# Mutating a minibinder against a BON domain-containing protein

The target is a BON domain-containing protein from Burkholderiaceae.

Target sequence: MSTAKSASQVPTSKSADRALQKRVRAALTKAKDVTASNITVRAHGGAVILEGSVPDQDDIDKAAAVAKGVSGVTSVKNVLTVRSPGQ

Starting binder: SAAELQRERDRRELIHILFKTLQAIDEGEDIAKLEALRRKLEKILKRGNEVETVKKGLRVINGEIKARKAGLDAKEKELDKMDKLLDKFYPFN

Modelled complex:
């Protein structure tokens, strides 16, 4: 919810959220040490949720770190899981 | 039990499909992508797991596909439905 006087000036908060989602996903895709193919992102007002699966536990922490480094992200909720190992 | 393990797998898969559906609609991905997501939901529906949520997801996908084939723009409406559905699983704090 925006402050008073911003109802007519409120940029579409959904449009800003979508832009942040795309930036975070792009950052995850570019990160060389994160397998991002099964990661999806939702964002609202700077809060980010990461959902999906990754190959190992280290990728969970790395994905969260990448997301936190994106401009506009104020928090990250990490609900990623590890895919069953092939062992 | 095996049935309990399958229900848990279906719940996790359902959540992922719903997130992917939101992304696909938002980014304007091809109808083929939406059709693939629909097929995944239909498999879960056949097993009888998460039926009400699966039906809601199917309604969104079918509504978006129908709108695109009719040359109509339903993107914001369908995204709103997806956001409300996903908030039930992982609300923002």
């Amino acid at each position: 919810m925006s402050t008073a006087k911003s109802a007519s000036q409120v940029p579409t908060s959904k449009s800003a959220d979508r832009a942040l989602q795309k930036r975070v996903r792009a950052a995850l895709t570019k990160a060389k040490d994160v397998t991002a193919s099964n990661i999806t992102v939702r964002a609202h007002g700077g809060a980010v949720i990461l959902e999906g699966s990754v190959p190992d536990q280290d990728d969970i922490d790395k994905a969260a770190a990448v997301a936190k480094g994106v401009s506009g992200v104020t928090s990250v909720k990490n609900v990623l899981t590890v895919r069953s190992p092939g062992q | 039990s095996a049935a309990e393990l399958q229900r848990e797998r279906d719940r996790r898969e359902l959540i992922h499909i719903l997130f992917k559906t939101l992304q696909a609609i938002d980014e304007g991905e091809d109808i083929a992508k939406l059709e693939a997501l629909r097929r995944k939901l239909e498999k879960i529906l056949k097993r009888g797991n998460e039926v009400e949520t699966v039906k809601k997801g199917l309604r969104v996908i079918n509504g978006e596909i129908k709108a695109r084939k009719a040359g109509l723009d339903a993107k914001e409406k369908e995204l709103d439905k997806m956001d409300k559905l996903l908030d039930k699983f992982y609300p923002f704090n």

All structures and changes in binding described here are computational predictions, and none has been confirmed by measurement.

## D87M

For D87M, we'd expect weaker binding than for the starting design, our first template (the best design so far). Binder D87, on helix 4, forms a salt bridge with target R42, which neutral methionine only grazes. Binder D83 loses its bridge to R42 too. The missing charge pairing probably outweighs a new backbone hydrogen bond from binder Y90 to R42.

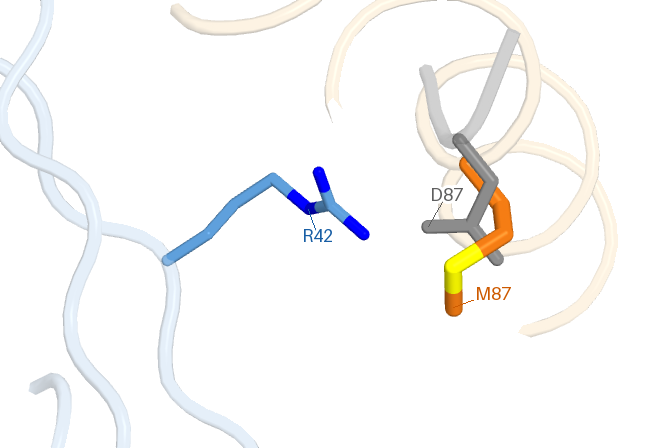
D87M beside target R42, with the old side chain gray, the new one orange and target residues blue. Throughout, dashed lines are the polar contacts of just the one model drawn; the text goes by what most predictions agree on, which may be fewer bonds.

## L86M

For L86M, the predicted call is worse. Both leucine and the longer, more flexible methionine rest against target R42 from helix 4. Elsewhere, binder D26 trades its salt bridge with target R18 for one with target K22, so methionine may fit only at the cost of a shift in the interface.

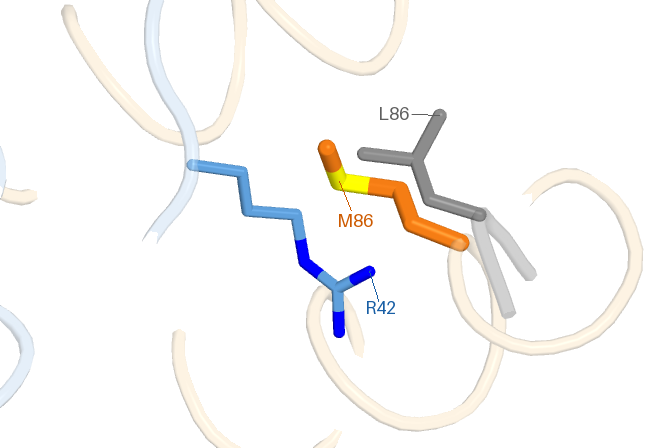
L86M with target R42.

## N93Q

N93Q is predicted to be neutral for binding. Neither amide makes a lasting target contact from the binder's C-terminus, so the extra methylene has little to act on. The template keeps N93.

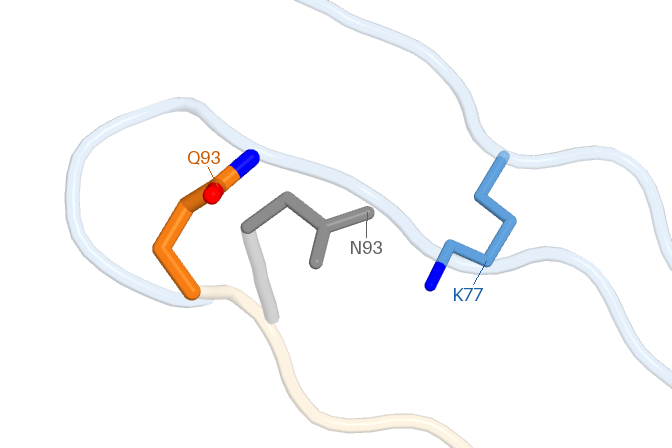
N93Q with target K77.

## F92V

Predicted affinity for F92V drops sharply. From the binder's terminal loop, F92 lies across target R42, A43, H44, A47 and I49. Valine retains H44, A47 and I49 but no longer reaches R42 or A43. This stretch of strand surface appears to need a broad ring to cover it.

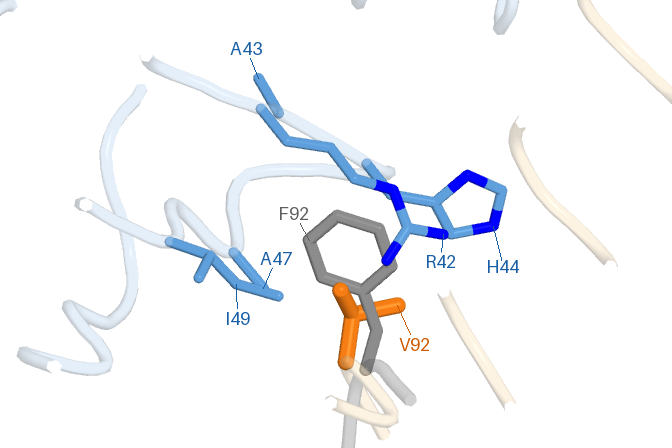
F92V with target R42, A43, H44, A47 and I49.

## Q23L

In silico, the affinity of Q23L declines relative to the template. Binder Q23, on helix 1, sits against target R25, whereas leucine only brushes R25, I39 and T40. A polar amide is plausibly a better neighbor for arginine than a branched hydrocarbon that finds no snug fit.

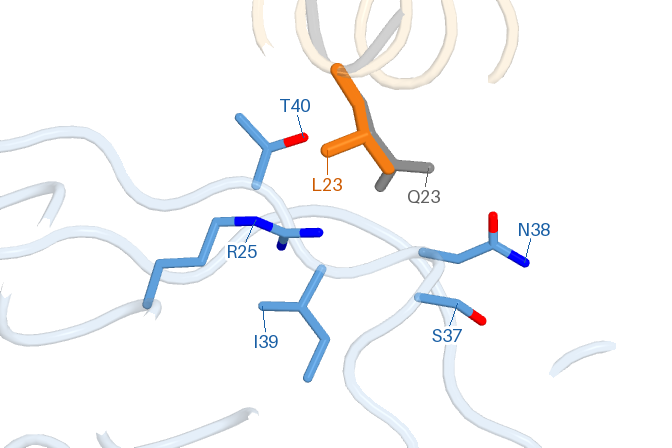
Q23L with target R25, S37, N38, I39 and T40, the old binder overlaid on the new pose.

## I15H

Our model suggests that I15H greatly hinders recognition of the target. Isoleucine and histidine both contact target E51 from helix 1, so the contacts alone do not explain the loss. A flat, polar ring may be a poor substitute for a branched hydrophobic side chain here.

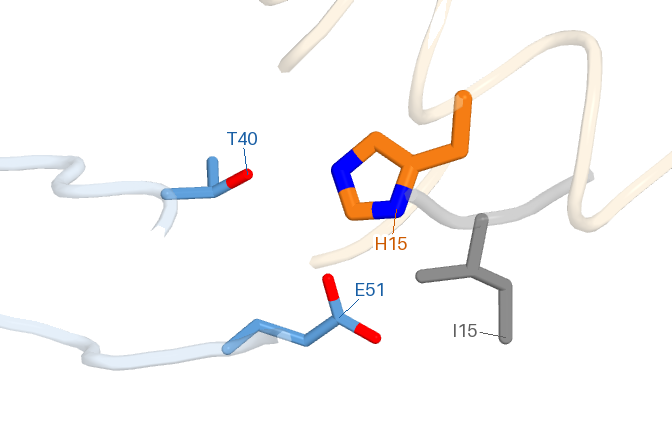
I15H with target T40 and E51.

## L86F

We'd expect L86F to bind much more weakly than the template. Phenylalanine still meets target R42, and binder Y90 even gains a backbone hydrogen bond to R42 and contact with target I49. These gains do not account for the outcome, but together with L86M it suggests that position 86 has little room for longer or bulkier side chains.

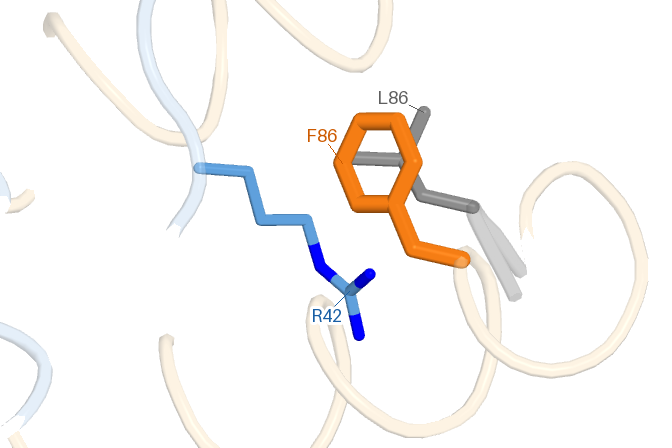
L86F with target R42.

## F92Y

The computed verdict on F92Y is worse. Tyrosine preserves the ring's contacts and adds a hydrogen bond to target R42, which also gains contacts with binder L22 and Y90. However, binder D26 loses its salt bridge to target R18, and binder K75 approaches the like-charged target K22. Accommodating the hydroxyl may cost more than it returns.

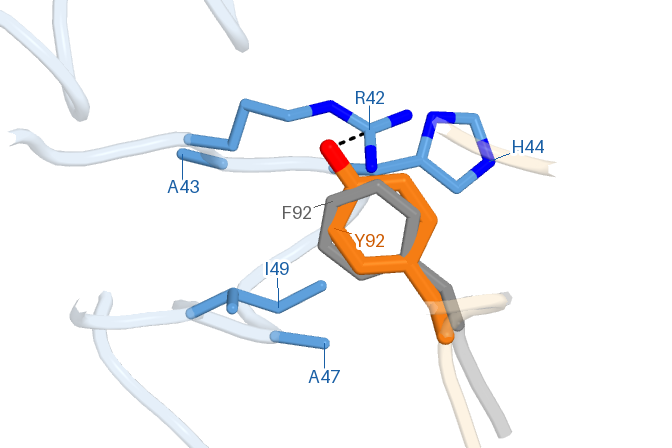
F92Y with target R42, A43, H44, A47 and I49.

## L86V

L86V is predicted to be favorable for binding. Valine maintains the contact with target R42, and binder D26 gains a hydrogen bond to target Q21. Given the methionine and phenylalanine results, a compact side chain may let the binder settle more comfortably. L86V enters the template.

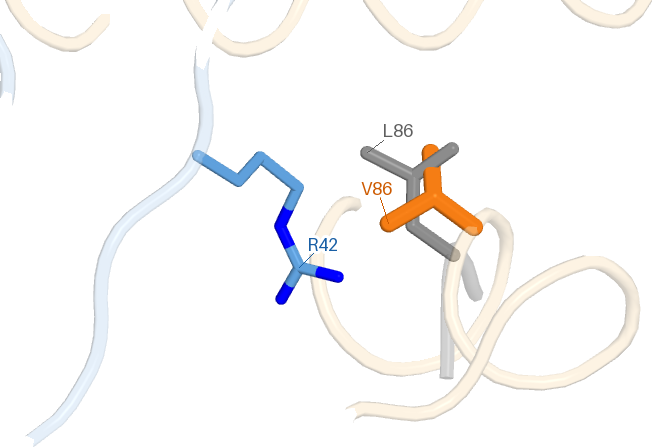
L86V with target R42.

## F19L

Predicted affinity for F19L falls steeply. Leucine touches target T40, R42 and E51 from helix 1, as phenylalanine does. Binder L79 and Y90 gain contacts, but hydrogen bonds vanish between binder D26 and target Q21, and between the backbone at binder P91 and target K77. The aromatic ring may seat the binder in a way leucine cannot.

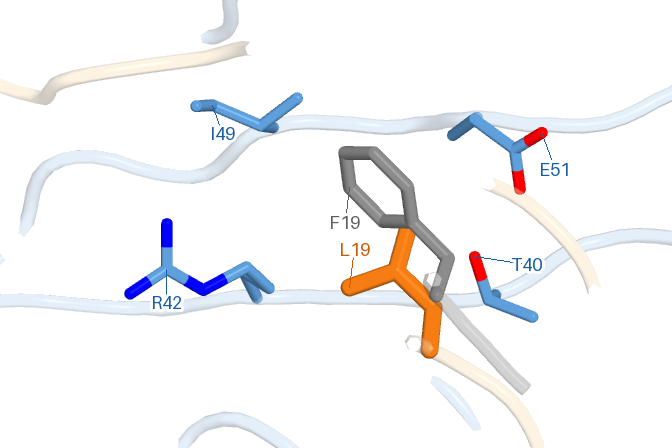
F19L with target T40, R42, I49 and E51.

## D83S

In silico, D83S improves on the template's affinity. This is despite losing a salt bridge from helix 4 to target R42, which serine hardly reaches. The contacts offer no direct explanation. Perhaps binder D87 already satisfies R42, and removing a nearby acid eases repulsion within the binder. The template now carries L86V and D83S.

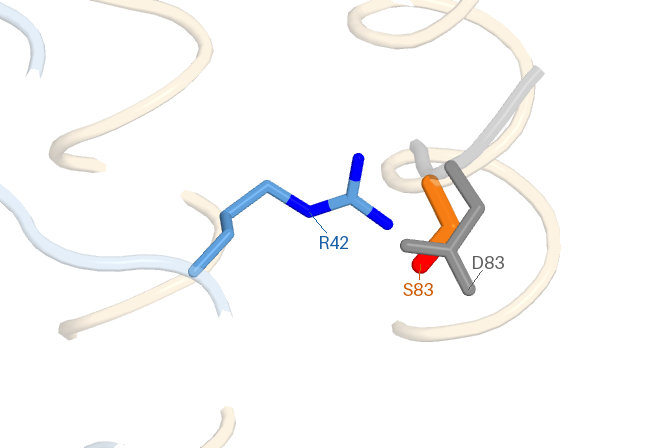
D83S with target R42.

## P91R

Our model suggests that P91R strongly impairs recognition. The loop backbone at binder P91 hydrogen-bonds to target K77. With arginine that bond disappears, leaving glancing contact with target I49 and K77. Proline's rigidity probably holds the loop in shape, and a positive charge is an unpromising neighbor for lysine.

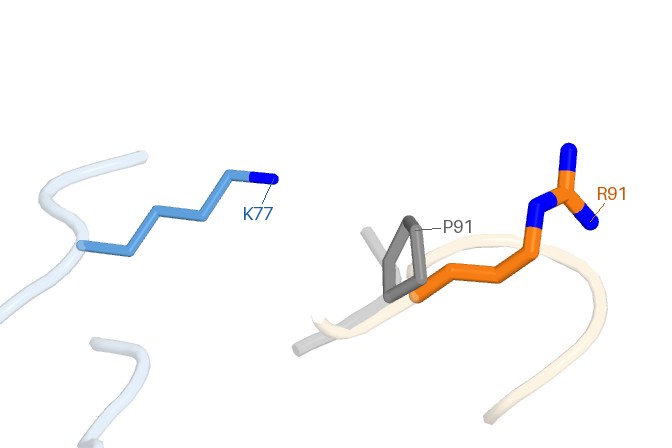
P91R with target K77.

## L79W

For L79W, expected binding is weaker than the template's. Binder L79, on helix 4, only skims target R18 in this template. Tryptophan makes fuller contact, but binder D26 loses its hydrogen bond to target Q21. The large ring may gain its contact by displacing a neighboring one.

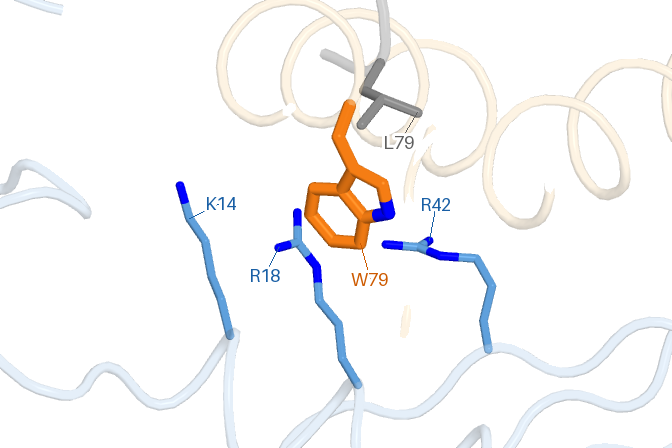
L79W with target K14, R18 and R42.

## E76D

For E76D, the predicted call is no difference. Shortening this helix 4 acid removes its salt bridge to target R18 and leaves a faint contact with target K14. The bridge seems dispensable, perhaps because binder D26 also pairs with R18. The template keeps E76.

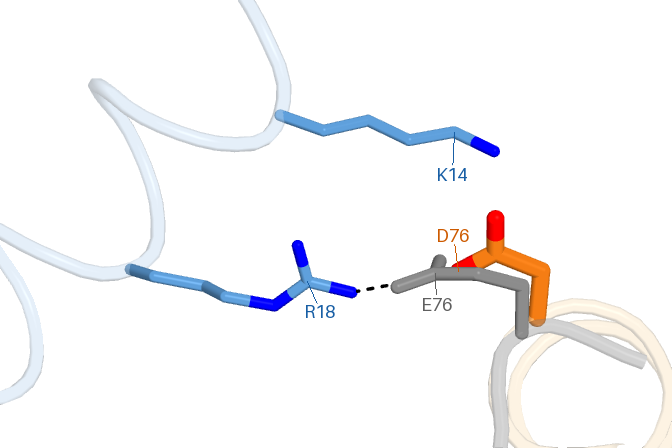
E76D with target K14 and R18.

## I15N

I15N is predicted to be highly unfavorable. Binder I15 touches target E51 only lightly in this template, yet the asparagine variant cannot be placed on the target with confidence, so its contacts are unknown. As with histidine, a polar replacement may remove hydrophobic support around helix 1.

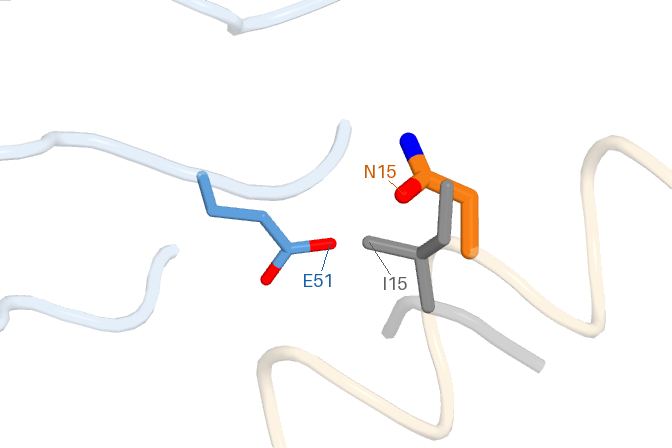
I15N with target E51, the variant overlaid on the template's pose.

## L22K

Predicted affinity for L22K goes down substantially. Binder L22, on helix 1, lies against target R42, while the lysine variant yields no reliable bound arrangement. A likely reason is that it replaces hydrophobic packing with a positive charge beside arginine.

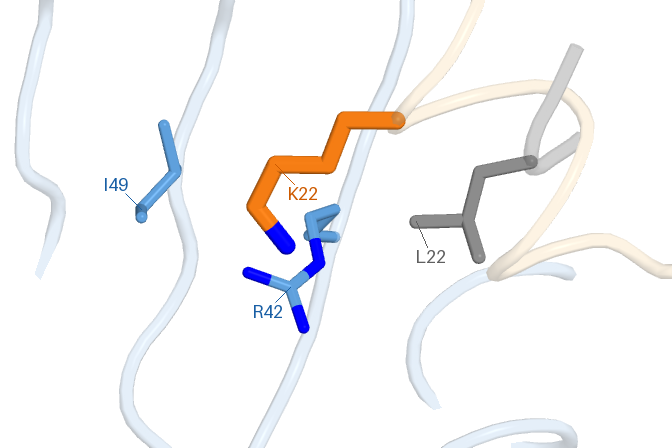
L22K with target R42 and I49, the variant overlaid on the template's pose.

## F19M

In silico, F19M has lower affinity than the template. Methionine keeps the contacts with target T40, R42 and E51, while binder L79 gains target R18 and binder Y90 gains E51. The contacts do not explain the decline, though both replacements at position 19 point to a preference for phenylalanine's broad, rigid ring.

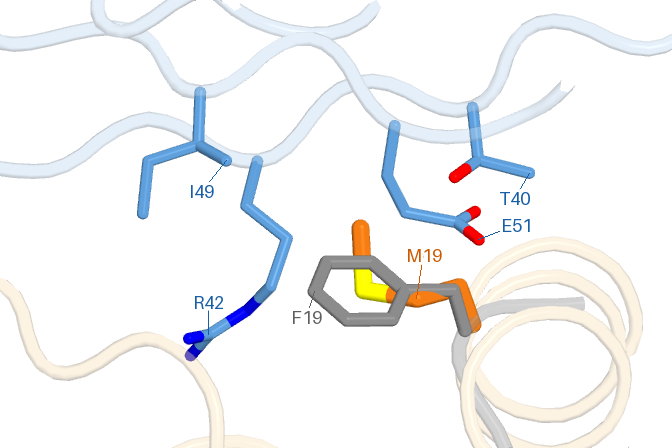
F19M with target T40, R42, I49 and E51.

## The final design

The best design overall combines D83S and L86V and is predicted to bind better than the start, with a confidently modelled interface.

Final binder: SAAELQRERDRRELIHILFKTLQAIDEGEDIAKLEALRRKLEKILKRGNEVETVKKGLRVINGEIKARKAGLDAKEKELDKMSKLVDKFYPFN

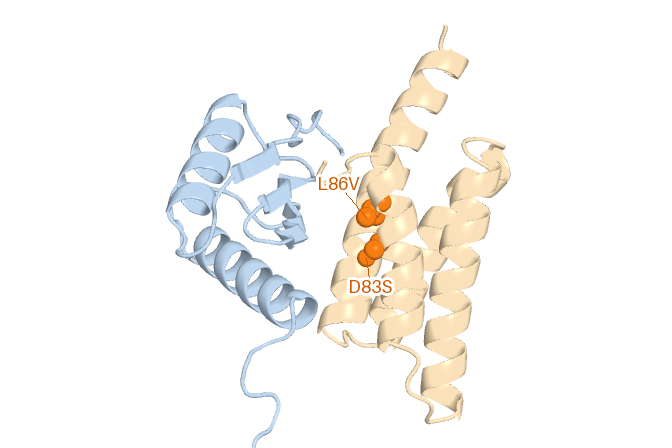
The final complex, with the target pale blue, the binder pale orange and the side chains that differ from the start as orange spheres.

## What this target wants

The predictions favor hydrophobic coverage of the target's strands around R42. Binder F19 covers T40, R42 and E51, and binder F92 spans R42, A43, H44, A47 and I49, with phenylalanine preferred at both positions. Binder L22 and a compact V86 also lie against R42. The predictions further favor hydrophobic I15, polar Q23 beside target R25, and P91 holding the loop near target K77.

Acids complement the target's positive charges, but unequally. Binder D87 appears worth keeping against R42, whereas serine is favored at position 83 and the bridge from binder E76 seems optional. Binder D26 engages target R18 and Q21, and several variants predicted to be weaker lose one of those links. The pairings of binder H16 with target E51, binder E27 with target R25 and binder D80 with target K14 are present but were not tested by mutation.

The predictions argue against added bulk at binder positions 79 and 86, polar residues at 15, positive charge at 22 or 91, and replacing either interface phenylalanine. An added contact is no guarantee of better predicted binding, especially when another is lost elsewhere.